Student: The target is a DNA ligase LigA-related protein from Paenibacillus, possibly just one domain: MISLENEVRELIKRRRNQVLIHSIIYYRYGTSVIDDKKFDEWAYQLAALQLQYPEISEQCPYAQEFKGFDGTTGYHLPMYDSELLSKALYIIQISQQFNKEQPGGHAG
The starting antibody Fv is: VH: QVQLVESGGNVVQPGRSLRLSCTASGFTFSLYSMHWVRQAPDKGLEWVAIIGKSGSYKFYADSVKGRFTISRDNSKDTLYLQMNSLRAEDTAVYYCAKQYGSSMRGLYMDVWGQGTTVTVSS VL: DIQMTQSPSTLSASVGDRVTITCRASQSIRSIVAWYQQKPGKAPKLLIYKMSNLQSGVPSRFSGSGSGTEFTLTISGLQPDDFATYYCQQVGSPITFGQGTKVEIK

Predicted complex (target, then binder):
Amino acid sequence: MISLENEVRELIKRRRNQVLIHSIIYYRYGTSVIDDKKFDEWAYQLAALQLQYPEISEQCPYAQEFKGFDGTTGYHLPMYDSELLSKALYIIQISQQFNKEQPGGHAG
Amino acid sequence: QVQLVESGGNVVQPGRSLRLSCTASGFTFSLYSMHWVRQAPDKGLEWVAIIGKSGSYKFYADSVKGRFTISRDNSKDTLYLQMNSLRAEDTAVYYCAKQYGSSMRGLYMDVWGQGTTVTVSS
Amino acid sequence: DIQMTQSPSTLSASVGDRVTITCRASQSIRSIVAWYQQKPGKAPKLLIYKMSNLQSGVPSRFSGSGSGTEFTLTISGLQPDDFATYYCQQVGSPITFGQGTKVEIK
């Protein structure tokens, strides 16, 4: 096994990316593709990891943007990165296609 | 039961400072993000600021950035708005509001105070 | 920023009428929307969250719907207690409200 530090580093990176993308979907595009409970689990886990492993957290991308992040809002996260915007739009499109193909997926 | 009570509104001259308070009761204050929303006379609602449950994550409308500071004291169940360099356009009723639920993405305001009036005039 | 434009600004109606208030977002992607009721001298009251969910204690004559850039609040069978000003809200960055729709007795 590569070290526990590597596992924590990769998890912080993944959770920051998840929080960023789904915040863009929510705050820039005014919609969501995952429920609030799942998003909150990711956001609170990230906040806890940052407190438990502050030195590792400072080494990961977006450290300054997530400084003081407590899992309550993604309001000022960097939502203008073109790659993240493209990923967010792609995820919205896939979710809309999947919903069209689901049995009983009417408005109701 | 669940209640928010604002105080500290006053009549002040432009350039002066004012501090608003909002005392919460009937719910676990430290679990919720809190908002300030204002309403100028005969105008609509304007969102002013949000503060996260820990007090470290704060955001402001562009119209007040650099002049207003939101803060909270979870040991006193109290929300604050420090308003510096006040301008005539800051004249409004100021409401504190509790965010609906404890969710990061529940940016709806389910409990509002009665409001406190700030008047900025020469 | 996502701008929310409400129509009409003022609406005259009678008790029992079906009333529809429209809120349009400035972007083509759908927005998550809430609706508030405000009576003179009082704080706003949350009616609808996440476009179509009724807040606890709100009568079932209130409903919300929408898609794309257009969102509506409907009051089926208007009651005397419903004469008020209504605001839509979107949760984008920044949070913005519509300018309000005043529902008046005809």
Where do they meet?

Tutor: Numbering each chain sequentially, CDR-H3 faces the target's helical Y26, Y27, D36, F39 and D40. CDR-H2 lies along the target loop from G68 to H76, and the light chain reaches target Y26, G30, D36 and Y75. Every structure and binding outcome here is computed, and none is measured.

Student: Is binding impaired by heavy L107Y with light Q27N, G92S and S93I?

Tutor: Yes, severely, the prediction says. Heavy L107 originally packs against target Y27 and Y75, and light S93 hydrogen-bonds to the Y75 backbone. Tyrosine may crowd the first spot, and isoleucine lacks serine's hydroxyl, but the mutant has no reliable pose to check.

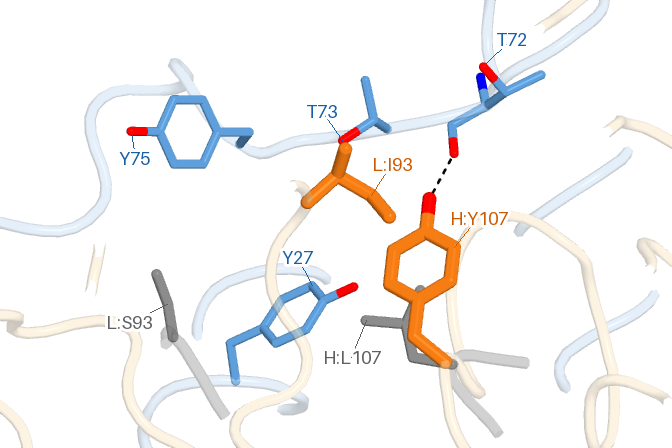
Heavy L107Y and light S93I near target Y27 and Y75, with old side chains gray, new ones orange and target residues blue. Only one of the repeated predictions is pictured each time, with dashes for its possible hydrogen bonds; the text counts only contacts that most of the models share.

Student: Do light I29M and R30K help or hurt?

Tutor: Neither, as modelled. These CDR-L1 positions go from grazing target Y29 to packing on it, and K30 makes backbone hydrogen bonds with target R28 and Y29. This edge seems to contribute little, and the start remains the incumbent.

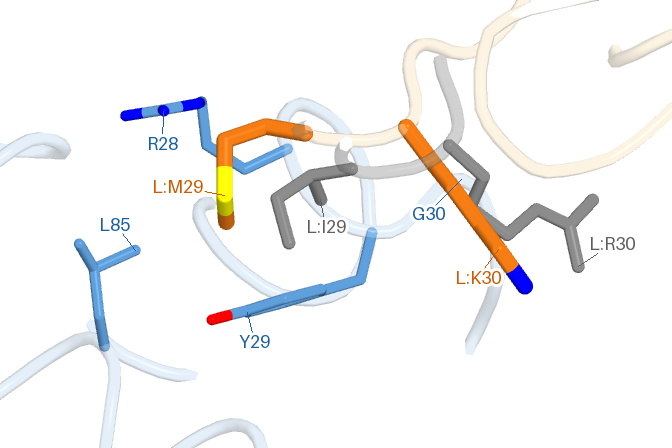
Light R30K and I29M near target R28 and Y29, with the old binder overlaid on the new pose.

Student: How would you classify heavy K53Q, S56G and Y108I with light P94I?

Tutor: Detrimental to predicted affinity. In the incumbent, heavy K53 rests on target Y44 and T72, and heavy S56 hydrogen-bonds to the target G68 backbone. Shortening both might loosen CDR-H2, though no dependable pose emerges.

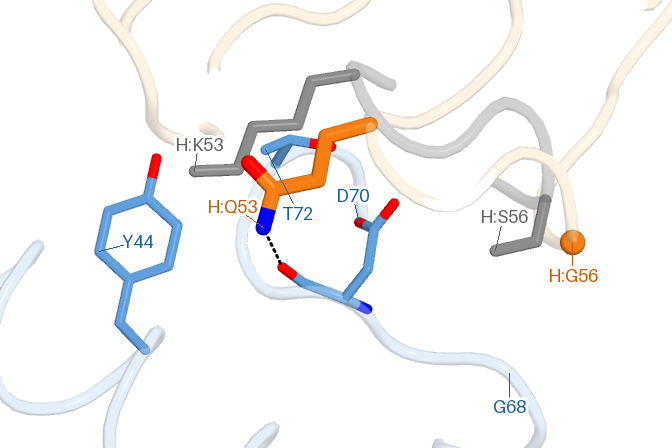
Heavy K53Q and S56G near target Y44, G68 and T72.

Student: Does the heavy F59M, light I32N mutant bind more tightly than the incumbent?

Tutor: No, far less tightly, by prediction. Heavy F59 covers target T73, Y75 and H76, while light I32 meets target Y26 and G30. Losing a flat ring or introducing a polar amide could each spoil that packing; the new pose is too uncertain to tell.

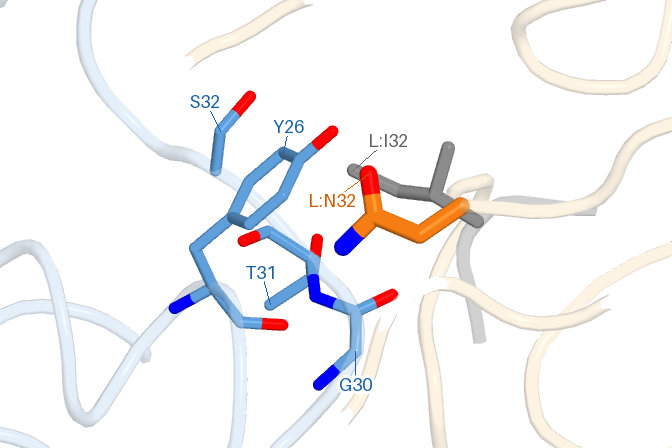
Light I32N near target Y26 and G30, with the mutant overlaid on the earlier pose.

Student: Does heavy K58Y with light Q27E, I29M and I32L reduce binding?

Tutor: No, modelled binding holds. Light E27 gains a salt bridge to target R28, light L32 retains the packing on target Y26, and heavy 58 stays off the interface. An exposed salt bridge may gain little against water. The incumbent stays.

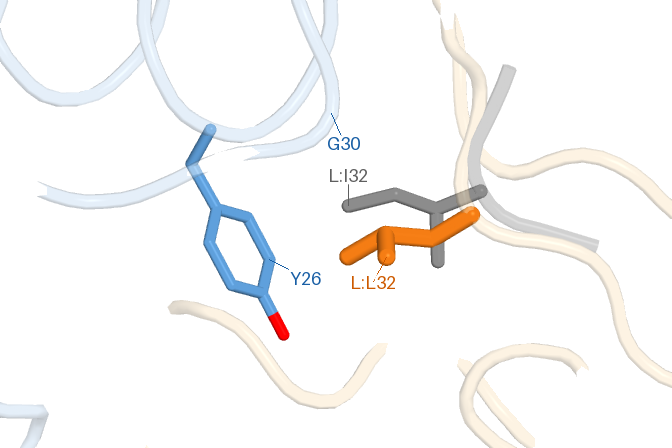
Light I32L near target Y26 and G30, with the old binder overlaid on the new pose.

Student: Is binding impaired by heavy L107F and light I32W?

Tutor: Yes, it's predicted to weaken. Both put rings in place of aliphatic side chains that lie against target tyrosines, Y27 and Y75 for heavy 107 and Y26 for light 32. Crowding is plausible, but no trustworthy pose confirms it.

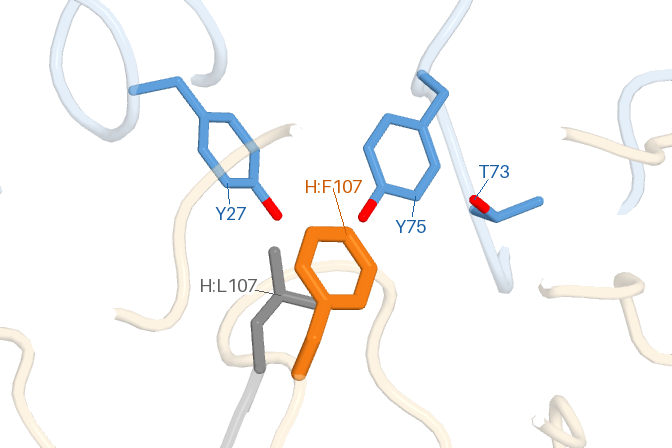
Heavy L107F near target Y27, T73 and Y75.

Student: Do heavy G52S, S56I and Y57Q with light S31I help or hurt?

Tutor: They help in the model, and this becomes the incumbent. Heavy S52 adds a hydrogen bond to target D70. Heavy Q57 replaces ring packing with bonds to target H76 and the K67 backbone, while heavy I56 trades its bond to target G68 for packing. Light 31 still only brushes the target. Polar partners probably suit this loop, though credit is shared.

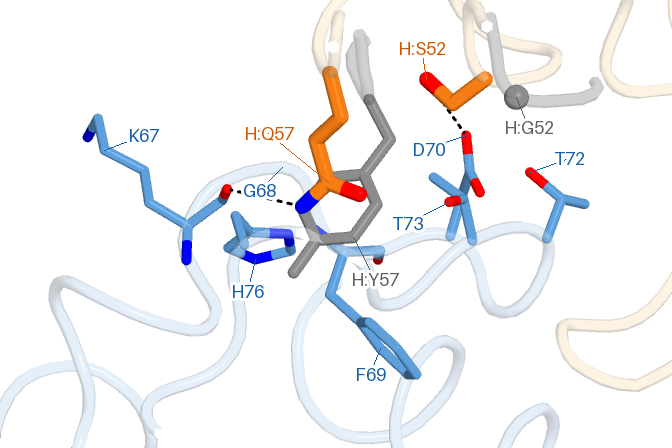
Heavy Y57Q and G52S near target K67, D70 and H76.

Student: Is heavy S33H with light V91W and I95M enhancing, neutral or detrimental?

Tutor: Strongly detrimental, as computed. In the incumbent, heavy S33 hydrogen-bonds to target T72, and light V91 sits against target Y26. Much larger rings may not fit there, but without a credible pose that remains a guess.

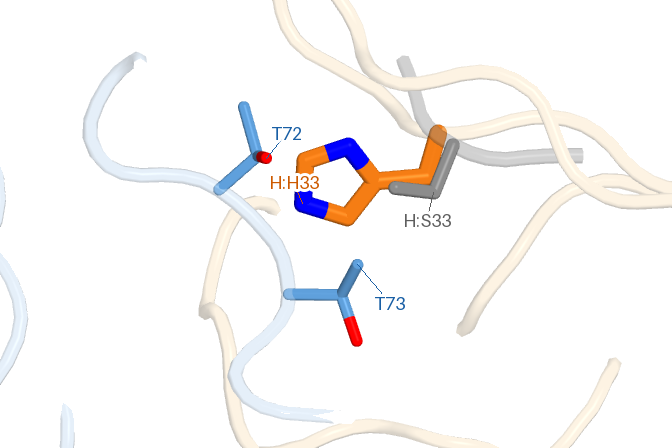
Heavy S33H near target T72 and T73.

Student: Does heavy R105L with light I32A, V91Y and S93E bind more tightly?

Tutor: No, about as tightly in the prediction, so the incumbent stays. Heavy 105 loses its salt bridge to target D36 and several hydrogen bonds, yet leucine still packs on target Y26 and F39. Light A32 and Y91 make little contact, and light E93 stays on target Y75. Arginine's charge looks dispensable.

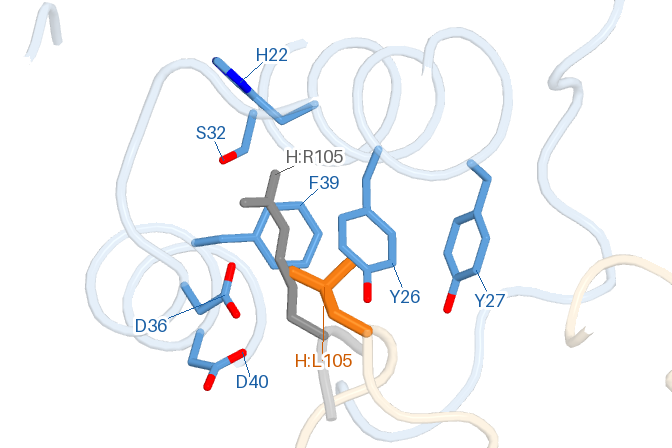
Heavy R105L near target Y26, D36 and F39.

Student: Do heavy S33A and R105F with light I32F reduce binding?

Tutor: No, they increase predicted binding, giving a new incumbent. Heavy F105 exchanges the salt bridge for packing across target S23, Y26, Y27 and F39. Light F32 settles onto target Y26, G30 and T31, which isoleucine hardly reaches in the outgoing incumbent. Together they may outweigh heavy 33's lost bonds to target T72.

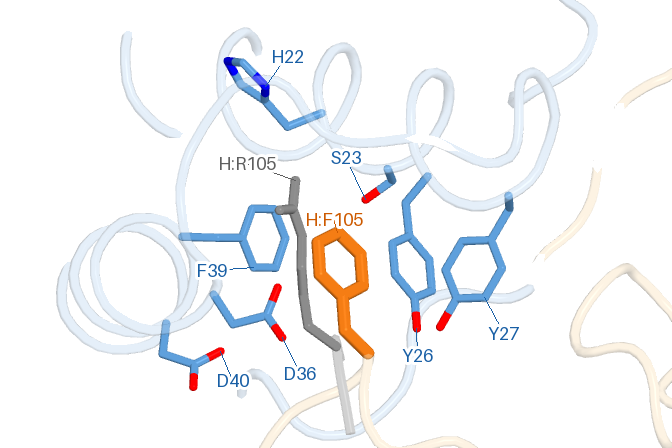
Heavy R105F near target S23, Y26, Y27 and F39.

Student: Is binding impaired by heavy Q99T, S102D, F105L and L107D?

Tutor: Yes, sharply, according to the model. In CDR-H3, T99 loses the bond to the target T72 backbone, D102 loses one to target Y44, and L105 leaves target S23. D107 bonds to target Y27 but gives up Y75. Two new carboxylates near aromatic and acidic target residues are plausible culprits.

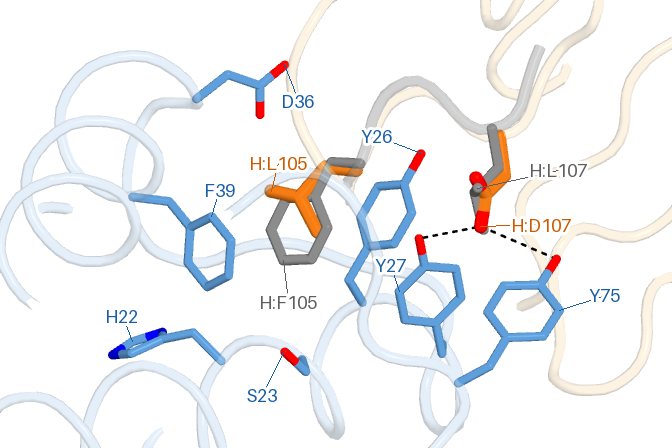
Heavy F105L and L107D near target Y26, Y27 and Y75.

Student: Do heavy I51L, F59H and Q99L help or hurt?

Tutor: They hurt predicted binding. Heavy H59 keeps target Y75 and H76 but loses T73, and leucine cannot make heavy Q99's bond to the target T72 backbone. Heavy 51 has little contact to lose. The hold on this loop seems to slacken.

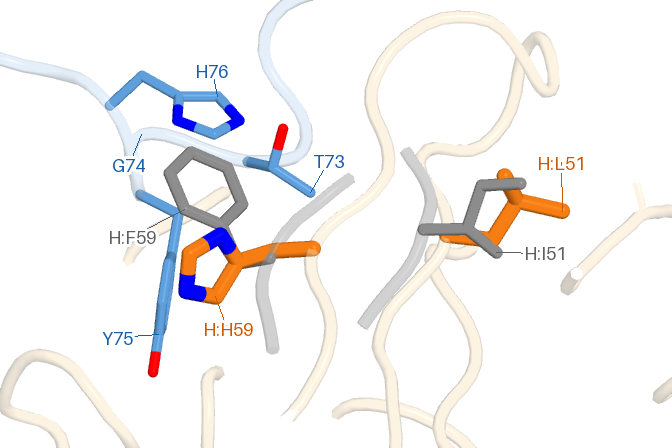
Heavy F59H and I51L near target T73, Y75 and H76.

Student: How would you classify heavy K53R with F105L?

Tutor: Enhancing, by prediction, and it takes over as incumbent. Heavy R53 adds packing on target Y44 and another bond to the D70 backbone, as suits a broad guanidinium group. Heavy L105 drops target S23 but keeps Y26, Y27 and F39. That suggests leucine was not the main problem in the aspartate mutant.

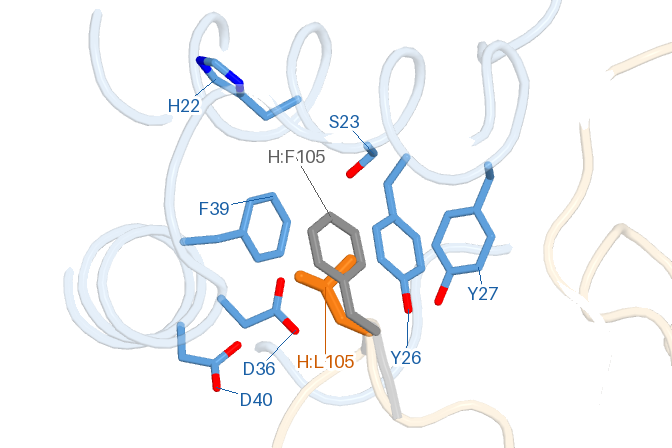
Heavy F105L near target S23, Y26, Y27 and F39.

Student: Does heavy L107R with light F32V and G92S bind more tightly?

Tutor: No, just as tightly in the model, leaving the incumbent in place. Heavy R107 bonds to target Y27 and adds packing on Y75, while light V32 loses most of the ring's contact with target Y26 and G30. Light 92 stays marginal. Gains and losses may cancel.

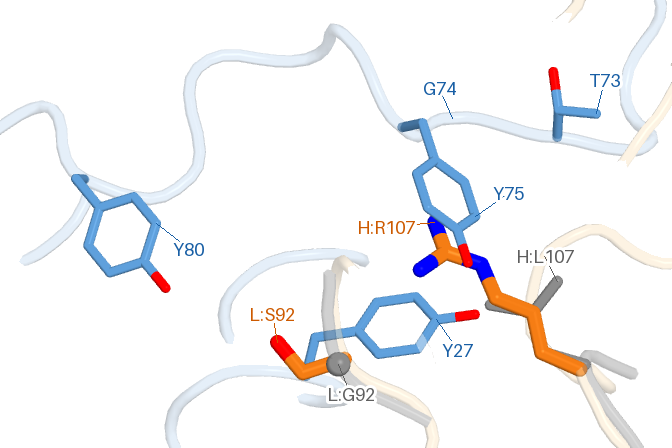
Heavy L107R and light G92S near target Y27 and Y75.

Student: Do heavy R53G, I56Q and L105I reduce binding?

Tutor: Yes, computed binding falls. Heavy G53 keeps backbone bonds to target D70 and T72 but loses all of arginine's packing. Heavy I105 bonds to target Y27 instead of packing on it, and heavy Q56 still meets target G68. Lost side-chain coverage is the likely cost.

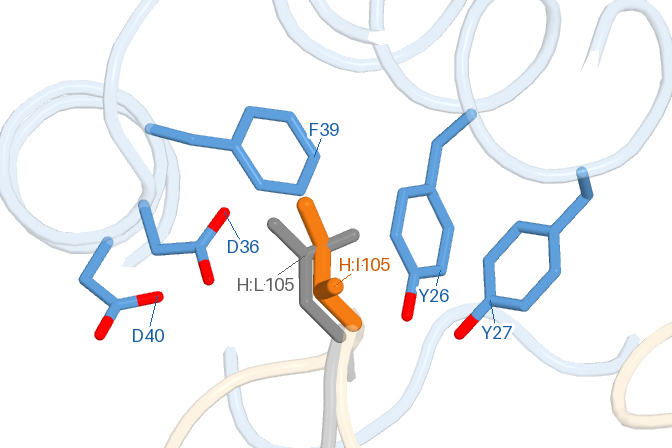
Heavy L105I near target Y26, Y27 and F39.

Student: Is binding impaired by heavy M104F and G106H with light G92S and S93E?

Tutor: Not at all; predicted binding is enhanced, and these are kept. Heavy F104 retains methionine's contacts, including target F39, F69 and L77, and extends to V19, S23 and M79. Heavy H106 newly packs on target D36, while the light contacts change little. Fuller occupation of a hydrophobic pocket is a likely explanation, though F104 isn't isolated.

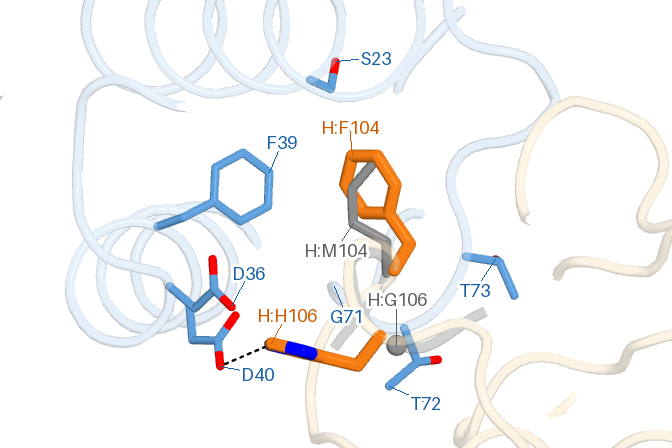
Heavy M104F and G106H near target S23, D36 and F39.

Student: Which design is best overall?

Tutor: That last mutant, predicted to bind far better than the start: VH: QVQLVESGGNVVQPGRSLRLSCTASGFTFSLYAMHWVRQAPDKGLEWVAIISRSGIQKFYADSVKGRFTISRDNSKDTLYLQMNSLRAEDTAVYYCAKQYGSSFLHLYMDVWGQGTTVTVSS VL: DIQMTQSPSTLSASVGDRVTITCRASQSIRIFVAWYQQKPGKAPKLLIYKMSNLQSGVPSRFSGSGSGTEFTLTISGLQPDDFATYYCQQVSEPITFGQGTKVEIK

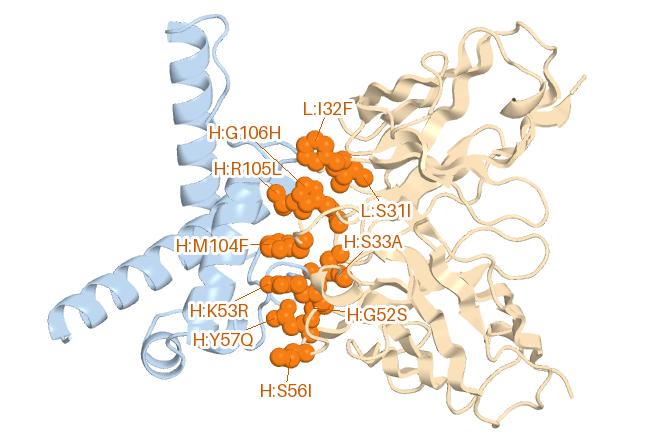
The final complex, with the target pale blue, the binder pale orange and side chains differing from the start as orange spheres.

Student: So what does this target want?

Tutor: The predictions favor a large hydrophobe at heavy 104, reaching between the target's helices and loop, and leucine or phenylalanine at heavy 105 against target Y26, Y27 and F39. Around target D70 and T72 they favor hydrogen-bonding partners: heavy S52, R53, S54, Q57 and Q99. Heavy S102 and S103 supply hydroxyls for target D40, heavy F59 covers target Y75, and light F32 suits target Y26, although smaller nonpolar residues are tolerated there.

Since mutations come in groups, the warnings are tentative. The predictions disfavor rings or aspartate at heavy 107, bulk at heavy 33, tryptophan at light 32 or 91, shortening heavy 53, and replacing heavy F59 or Q99. Extra contacts at the target's R28 and Y29 edge bring no evident gain.